The target was methionine--tRNA ligase: MEEAPVEEKKEEIPTEATYSDFAKLELKVGLVKSAEILEKSEKLLRLTVDFGTEERQVLSGIRKFYSPEDVVGKKFVFVTNLQRRKIMGLESQAMIMAAEDENGIVLLQPEKDITPGSKVC

The starting binder was a nanobody, numbered sequentially along its chain: EVQLVESGGGLVQPGRSLTLSCAASGFTFSSYDAGWYRQAPGKQRELVAAIIEDYTEYADSVKGRFTISRDNAKNSIYLQMNSLRPEDTALYYCARDSSIWPYGPDVWGQGTQVTVSS

Predicted structure:
């Protein structure tokens, strides 16, 4: 005698997240080692980001708000475990985090100096 | 209210064509990158096609068969699917990318089912 597993898609539940939901994300501090404008794009900067044990390429649509000079040598908060995807033939390997209001976007930085690759929680 | 609504799915025989539509309301679609995703039972949602600025990108499995397009006057994007195969069977979603993250969808439609079967 067998019972099939109950397969039920939950109705939308109020928007509370569990800690387990949050813990699925890998968030790290990254140091931008270099940045460049992509000539093919009006929106993208191409960043090379040091995470301590590795460097990653990051493509981000921040060009309207930030020039390469604004970000090089600075530390920001990144999500490092999103599914990767190619954009204009280039792979983006993390997502830079920002806050947005009516005036545009602002990148998120550690409040004090901290080692590249440090876990964000 | 920001919304995306897909339409045009259905049951079709292999080798046939379908056109999916995605209409946006509550925002100007042309100001955002956008794309089509699909999810087959038991699989992760995958990118099918995207418009990023004036460039298009396609999953390898659909190149040469599918075409994404945008109609700014109708605030809509489309997916023309030719030479459909059974492995194209999936729930197809339209998505808007965030303004700063070119493959980070921040608005999803509810999906339209495409079933390719004899």
């Amino acid at each position: 005698m067998e019972e099939a597993p109950v397969e039920e898609k939950k109705e939308e539940i109020p928007t509370e997240a569990t800690y387990s939901d949050f813990a699925k994300l890998e968030l790290k501090v990254g140091l931008v080692k270099s940045a460049e404008i992509l000539e093919k794009s009006e929106k993208l900067l191409r960043l090379t980001v040091d995470f301590g044990t590795e460097e990653r390429q990051v493509l981000s649509g921040i060009r309207k708000f930030y020039s390469p000079e604004d970000v090089v040598g600075k530390k920001f908060v990144f999500v490092t475990n999103l599914q990767r995807r190619k954009i204009m033939g280039l792979e983006s390997q993390a997502m830079i985090m920002a806050a947005e209001d009516e005036n545009g976007i602002v990148l998120l930085q550690p409040e004090k100096d901290i080692t590249p690759g440090s876990k964000v929680c | 209210e920001v919304q995306l609504v897909e339409s045009g799915g259905g049951l079709v025989q292999p080798g046939r064509s379908l056109t999916l539509s995605c209409a946006a309301s509550g925002f100007t679609f042309s100001s955002y990158d956008a794309g089509w995703y699909r999810q087959a039972p038991g699989k992760q949602r995958e990118l099918v096609a995207a418009i990023i600025e004036d460039y298009t990108e396609y999953a390898d499995s659909v190149k040469g068969r599918f075409t994404i397009s945008r109609d700014n006057a109708k605030n809509s994007i489309y997916l023309q699917m030719n030479s459909l195969r059974p492995e194209d069977t999936a729930l197809y979603y339209c998505a808007r990318d965030s303004s700063i993250w070119p493959y980070g969808p921040d608005v999803w439609g509810q999906g339209t089912q495409v079933t390719v079967s004899s």

All structures and binding outcomes here were predicted by computer rather than measured.

## Mutant 1: Y55W + P102D

When Y55W + P102D was made, predicted recognition of the target deteriorated relative to the starting design, which remained the reference. In that design, binder Y55 in CDR2 hydrogen-bonded to the backbone of target K40 and lay against K40 and M88, while P102 in CDR3 rested on target L44 and I87. The mutant could not be placed reliably. A carboxylate probably suited those aliphatic neighbours poorly, but neither change was isolated.

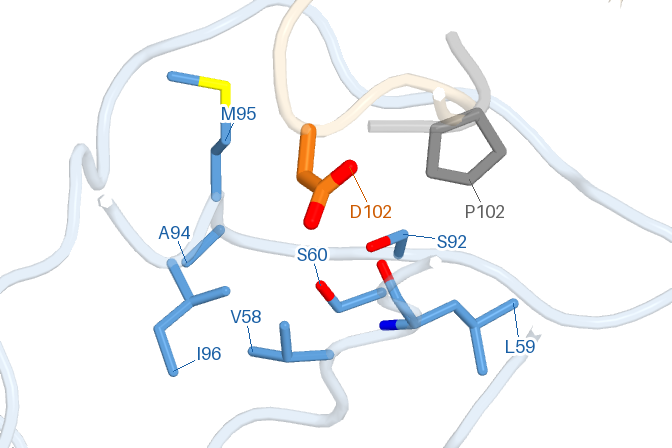
P102D laid onto the reference pose, with the old side chain gray, the new one orange and target residues, including L59, S60 and M95, blue. These views use one predicted model apiece and draw its polar contacts as dashes; the text goes by what most predictions agree on, which may be fewer bonds.

## Mutant 2: E53Y + I100L

E53Y + I100L was predicted to disfavor binding and was dropped. Binder E53 had hydrogen-bonded to target S41 and the backbone of E42 and K43. Binder I100 had bonded through its backbone to target S60 and G61 and leaned on I105. No dependable complex emerged, although tyrosine would plausibly struggle to reproduce glutamate's polar contacts.

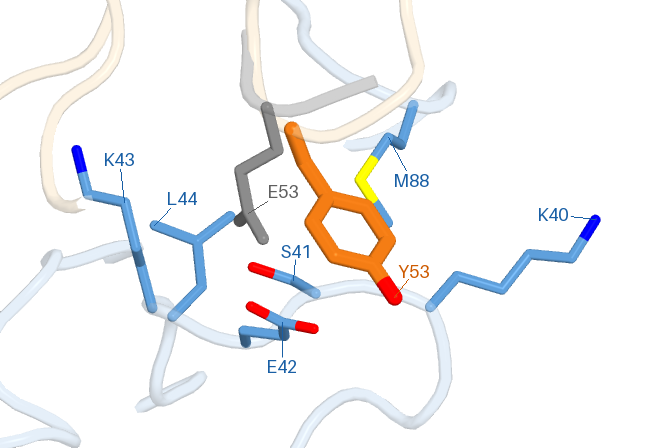
E53Y beside target residues K40 to L44 and M88.

## Mutant 3: W101K + Y103A

Under W101K + Y103A, the modelled interaction was disfavored, so the reference stood. Binder W101 had covered target L82, A94 and M95, and Y103 had lain along target R85 and I87. The mutant's position was uncertain, but removing both aromatic rings probably sacrificed nonpolar packing.

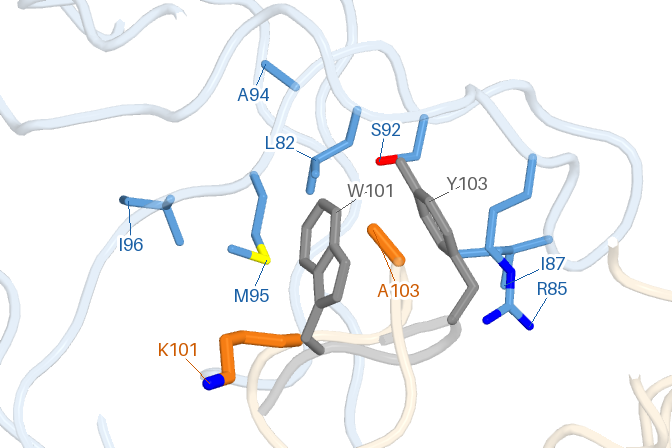
W101K + Y103A with target L82, R85, I87, A94 and M95.

## Mutant 4: D97E + W101Q

D97E + W101Q gave a much better predicted binder, which became the reference. Glutamine at 101 gave up tryptophan's contacts with target L82 and A94, kept M95 and added a hydrogen bond to the backbone of I96. The binder shifted, bringing I100 against target G61 and F65 and Y103 against target K86, while P102 left target L44.

A slim amide can satisfy a strand's backbone where a bulky ring may not fit, which could explain the gain. Neither residue at binder position 97 touched the target steadily, but an indirect contribution could not be excluded.

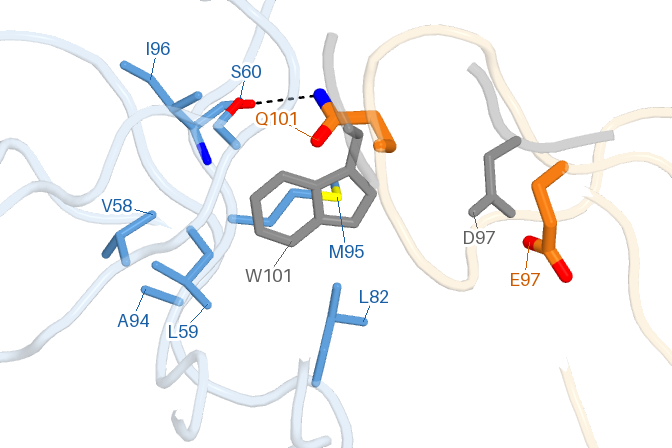
D97E + W101Q with target residues including L82, A94, M95 and I96.

## Mutant 5: Y32S + E53H

With Y32S + E53H, the nanobody was expected to bind far less tightly, and the pair was discarded. Histidine still touched target K43 but lost glutamate's hydrogen bonds to S41 and the E42 backbone. The altered pose also put binder D54 near the like-charged target E42 and drew I100 away from target F65. Binder position 32 made no lasting contact either way, so the lost hydrogen bonds offered the more direct explanation.

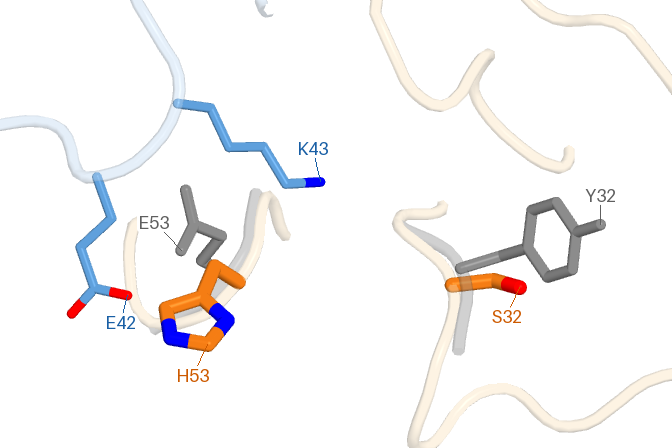
Y32S + E53H near target E42 and K43, with the old binder laid onto the new pose.

## Mutant 6: D33Y + R96M

The binder was changed by D33Y + R96M, and a large predicted impairment followed. Binder D33 in CDR1 had formed a salt bridge with target K43, which neutral tyrosine cannot do. Binder R96 had no steady partner on the target but might have supported CDR3. Without a trustworthy structure these explanations stayed tentative, and neither change was kept.

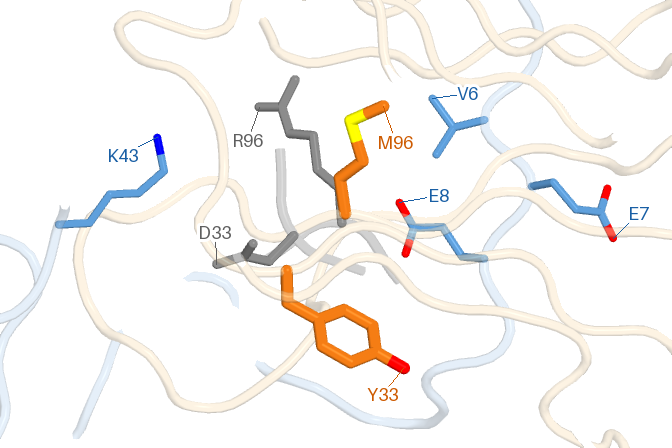
D33Y + R96M with target V6, E7, E8 and K43.

## Mutant 7: S31I + E53Y

Once S31I + E53Y was introduced, computed recognition deteriorated sharply, leaving the reference in place. Binder S31 had made no steady contact, whereas E53 had held the target loop at S41 to K43. As in mutant 2, no clear binding mode appeared, casting suspicion on the shared tyrosine.

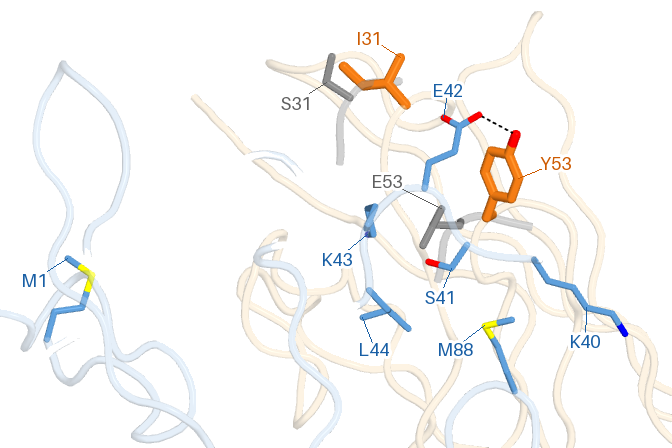
S31I + E53Y with target residues including S41, E42, K43 and M88.

## Mutant 8: S31D + I52L

S31D + I52L had a neutral influence on predicted binding and was not adopted. The new aspartate only grazed target K43, forming no salt bridge. Binder I52 had brushed target I87 and M88, and leucine brushed I87 alone. Although the pose moved and Y103 slipped off target K86, these marginal contacts seemed to matter little.

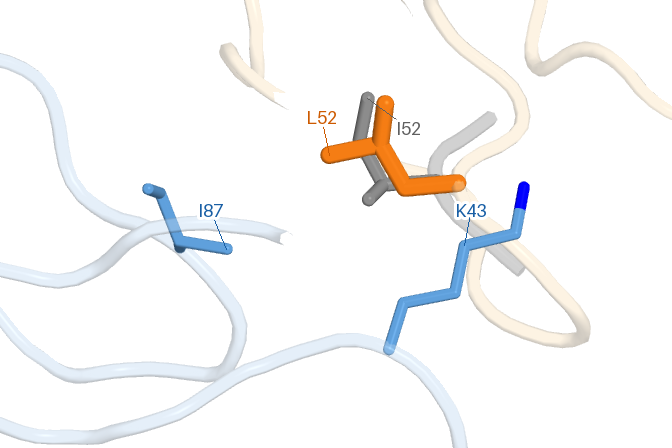
I52L with target K43 and I87.

## Mutant 9: E53Y + P102I

Under E53Y + P102I, the modelled interaction was strongly disfavored, and the reference was retained. Tyrosine lay against target K43 and L44 without glutamate's hydrogen bonds. Isoleucine at 102 exchanged proline's contact with target I87 for L59 and bonded through its backbone to R85. In the rearranged complex, binder E97 gained a salt bridge to target R85, but D33 lost its own to target K43. The new contacts apparently could not replace the polar grip on the S41 to K43 loop.

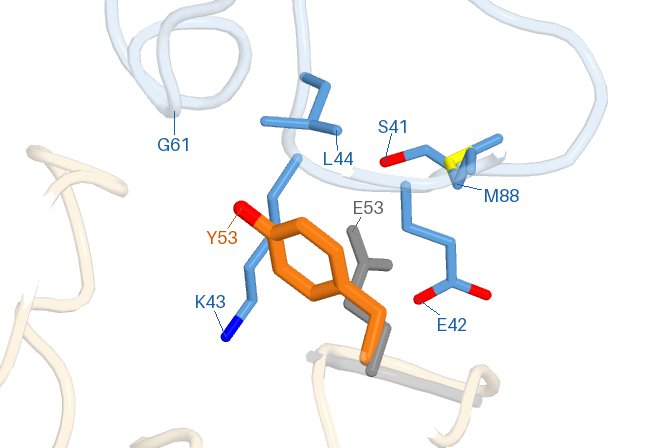
E53Y with target S41 to L44, G61 and M88.

## Mutant 10: Y55F + R96S

Y55F + R96S gave a much poorer predicted binder and was set aside. Phenylalanine preserved tyrosine's contacts with target K40 and M88, and binder position 96 had no steady contact before or after, so local contacts did not explain the loss. The pose changed, however: I100 lost its packing against target G61 and Y103 left target K86, while Y37 and E97 engaged target R85. An effect of R96 on the shape of CDR3 was one possibility.

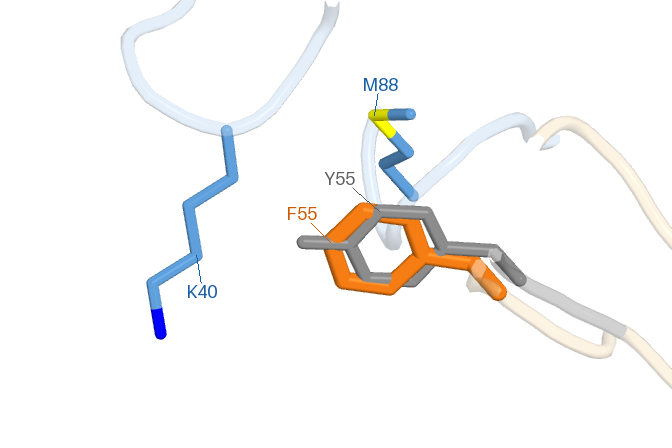
Y55F beside target K40 and M88.

## Mutant 11: S31D + S99Q

With S31D + S99Q, the nanobody was expected to bind about as tightly as the reference, which was kept. Binder D31 again only skimmed target K43. Serine at 99 had lightly touched target K43, G61 and E100, and glutamine retained just a faint contact with G61. Neither change appeared to make or break anything substantial.

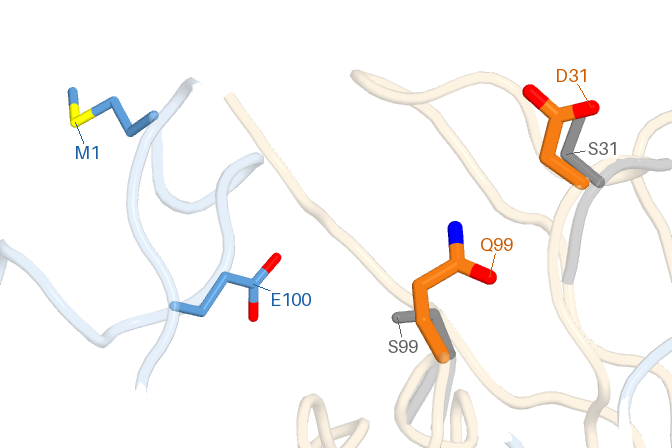
S31D + S99Q with target M1 and E100.

## Mutant 12: Y32D + Y103Q

The binder received Y32D + Y103Q, with no net effect on predicted binding and no change of reference. Y103 had rested along target R85, K86 and I87 and bonded to the K86 backbone. Glutamine instead hydrogen-bonded to target S92, in a shifted pose where binder Y37 and E97 reached target R85 and binder Q44 reached target Q83. These polar contacts may have offset the lost ring. Binder position 32 still had no steady partner.

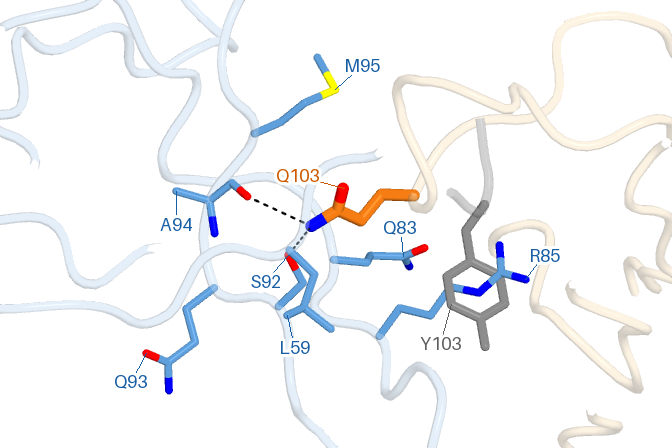
Y103Q with target residues including Q83, R85 and S92.

## Mutant 13: Y55R + D106G

When Y55R + D106G was made, predicted recognition fell steeply, and the pair was rejected. Arginine kept contact with target M88 but not K40, perhaps because a positive charge was unwelcome beside lysine. Binder position 106 made no steady contact, yet Q101 and Y103 lost their hydrogen bonds to the backbone of target I96 and K86, respectively. Glycine might have loosened CDR3, so either change could have been responsible.

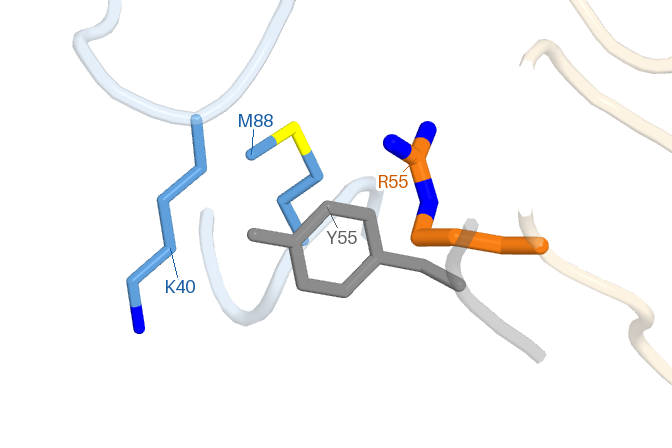
Y55R beside target K40 and M88.

## Mutant 14: S31L + Y103F

S31L + Y103F was neutral for modelled binding and was not carried forward. Leucine made only glancing contact with target K43. Phenylalanine stayed against target R85 and I87 but lost K86, including the backbone hydrogen bond. This suggested that the tyrosine hydroxyl was dispensable.

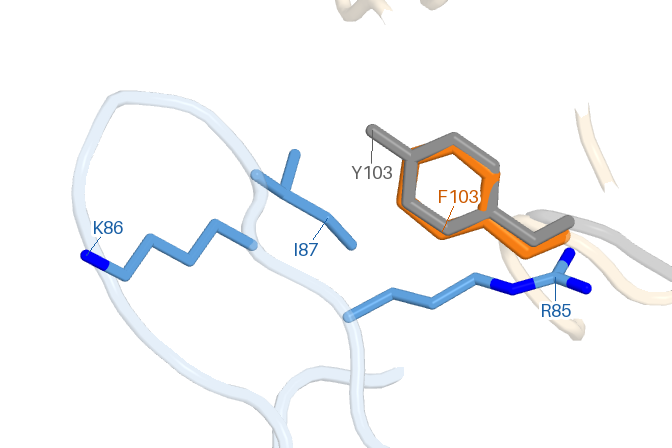
Y103F with target R85, K86 and I87.

## Mutant 15: R96H + V107K

Under R96H + V107K, the computed interaction was disfavored, so the reference held. Neither position contacted the target steadily, but the pose shifted. Binder I100 lost its packing with target G61, and Y103 traded target R85 and its bond to K86 for a bond to S92. Every mutant replacing R96 had fared worse, consistent with a structural role, although each carried a second change.

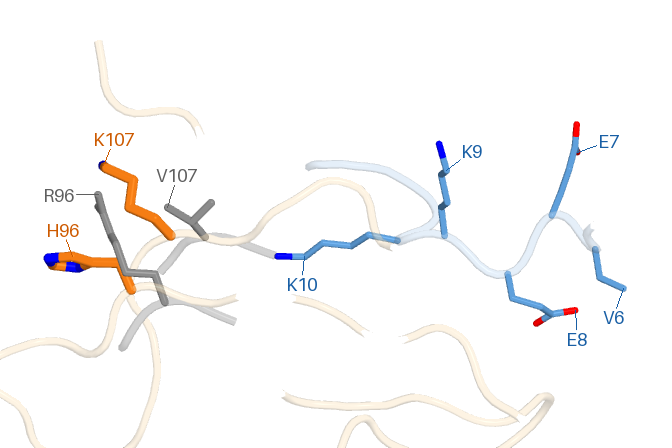
R96H + V107K with target residues V6 to K10.

## Mutant 16: T28Y + Y55W

T28Y + Y55W gave a better predicted binder and became the reference. Where tyrosine at 55 had touched target K40 and M88, tryptophan spread over I87, M88 and G89 and hydrogen-bonded to the K86 backbone as the pose adjusted. An indole offers both a broad nonpolar face and a hydrogen-bond donor, which seemed to suit this stretch.

Binder position 28 had no steady contact, making Y55W the likelier contributor, though it was not isolated. The same change had accompanied a loss in mutant 1, possibly because of P102D or the different CDR3 background.

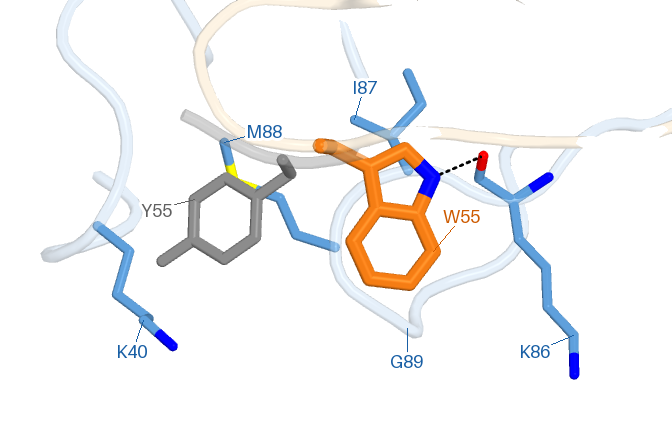
Y55W with target K40 and K86 to G89.

## Mutant 17: E53Y + W55Y

With E53Y + W55Y, the nanobody was expected to bind far less tightly, and neither change was retained. The pair removed both the glutamate bonded to target S41 and E42 and the indole covering target I87 to G89. The complex could not be modelled with confidence, but CDR2 had plausibly lost both of its footholds.

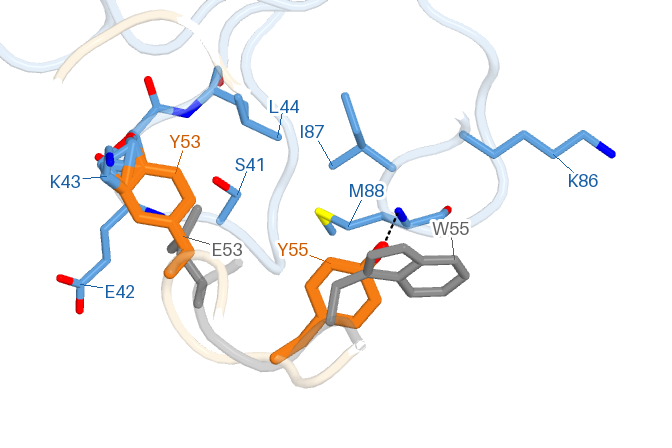
E53Y + W55Y with target S41 to L44 and K86 to M88.

## Mutant 18: S99N + P102M

The binder was changed by S99N + P102M, and predicted binding was impaired, so the reference stayed. Asparagine gained a hydrogen bond to target K43, and methionine reached target K43, L44 and G61 as well as proline's partner I87. However, the binder moved, and W55 lost target I87 and its bond to K86, meeting K40 instead. Local gains may have been outweighed by this displacement or by the loss of proline's rigidity.

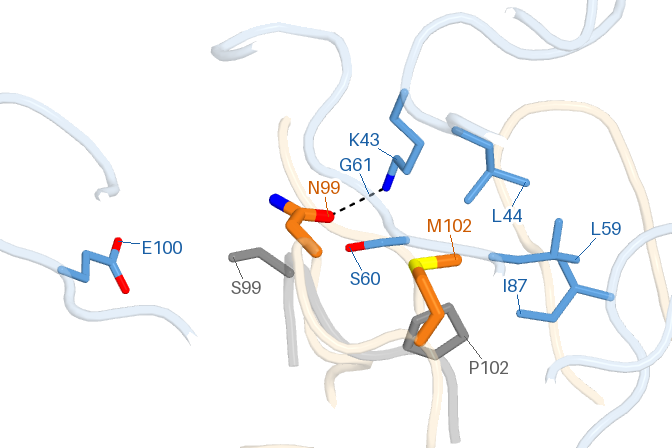
S99N + P102M with target residues including K43, L44, G61 and I87.

## What the predictions favored

The best design overall was mutant 16, carrying T28Y + Y55W + D97E + W101Q: EVQLVESGGGLVQPGRSLTLSCAASGFYFSSYDAGWYRQAPGKQRELVAAIIEDWTEYADSVKGRFTISRDNAKNSIYLQMNSLRPEDTALYYCARESSIQPYGPDVWGQGTQVTVSS

Its predicted binding was far better than that of the start, and its interface was modelled with moderate confidence.

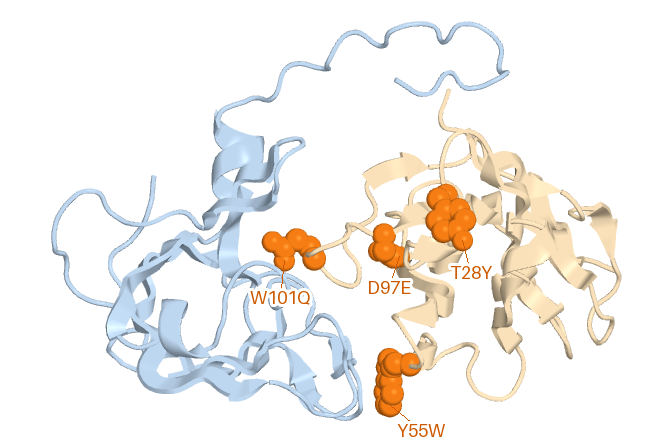
The final complex, with the target pale blue, the binder pale orange and side chains differing from the start as orange spheres.

The predictions favored acidic binder residues facing the target's S41 to K43 loop: D33 for a salt bridge and E53 for hydrogen bonds. They favored tryptophan at 55 over target I87 to G89. In CDR3, they favored I100 pairing with the backbone of target G61 and nestling against F65 and I105, a slim polar Q101 reaching the target I96 backbone, and a compact proline at 102 against target I87. Position 103 accepted tyrosine or phenylalanine along target R85 and I87, or glutamine with different partners.

Replacing binder D33, E53, R96 or P102 always accompanied poorer predicted binding, as did a positive charge at 55 or 101, although all these changes were tested in pairs. Extra contacts tended not to help when they displaced the established ones.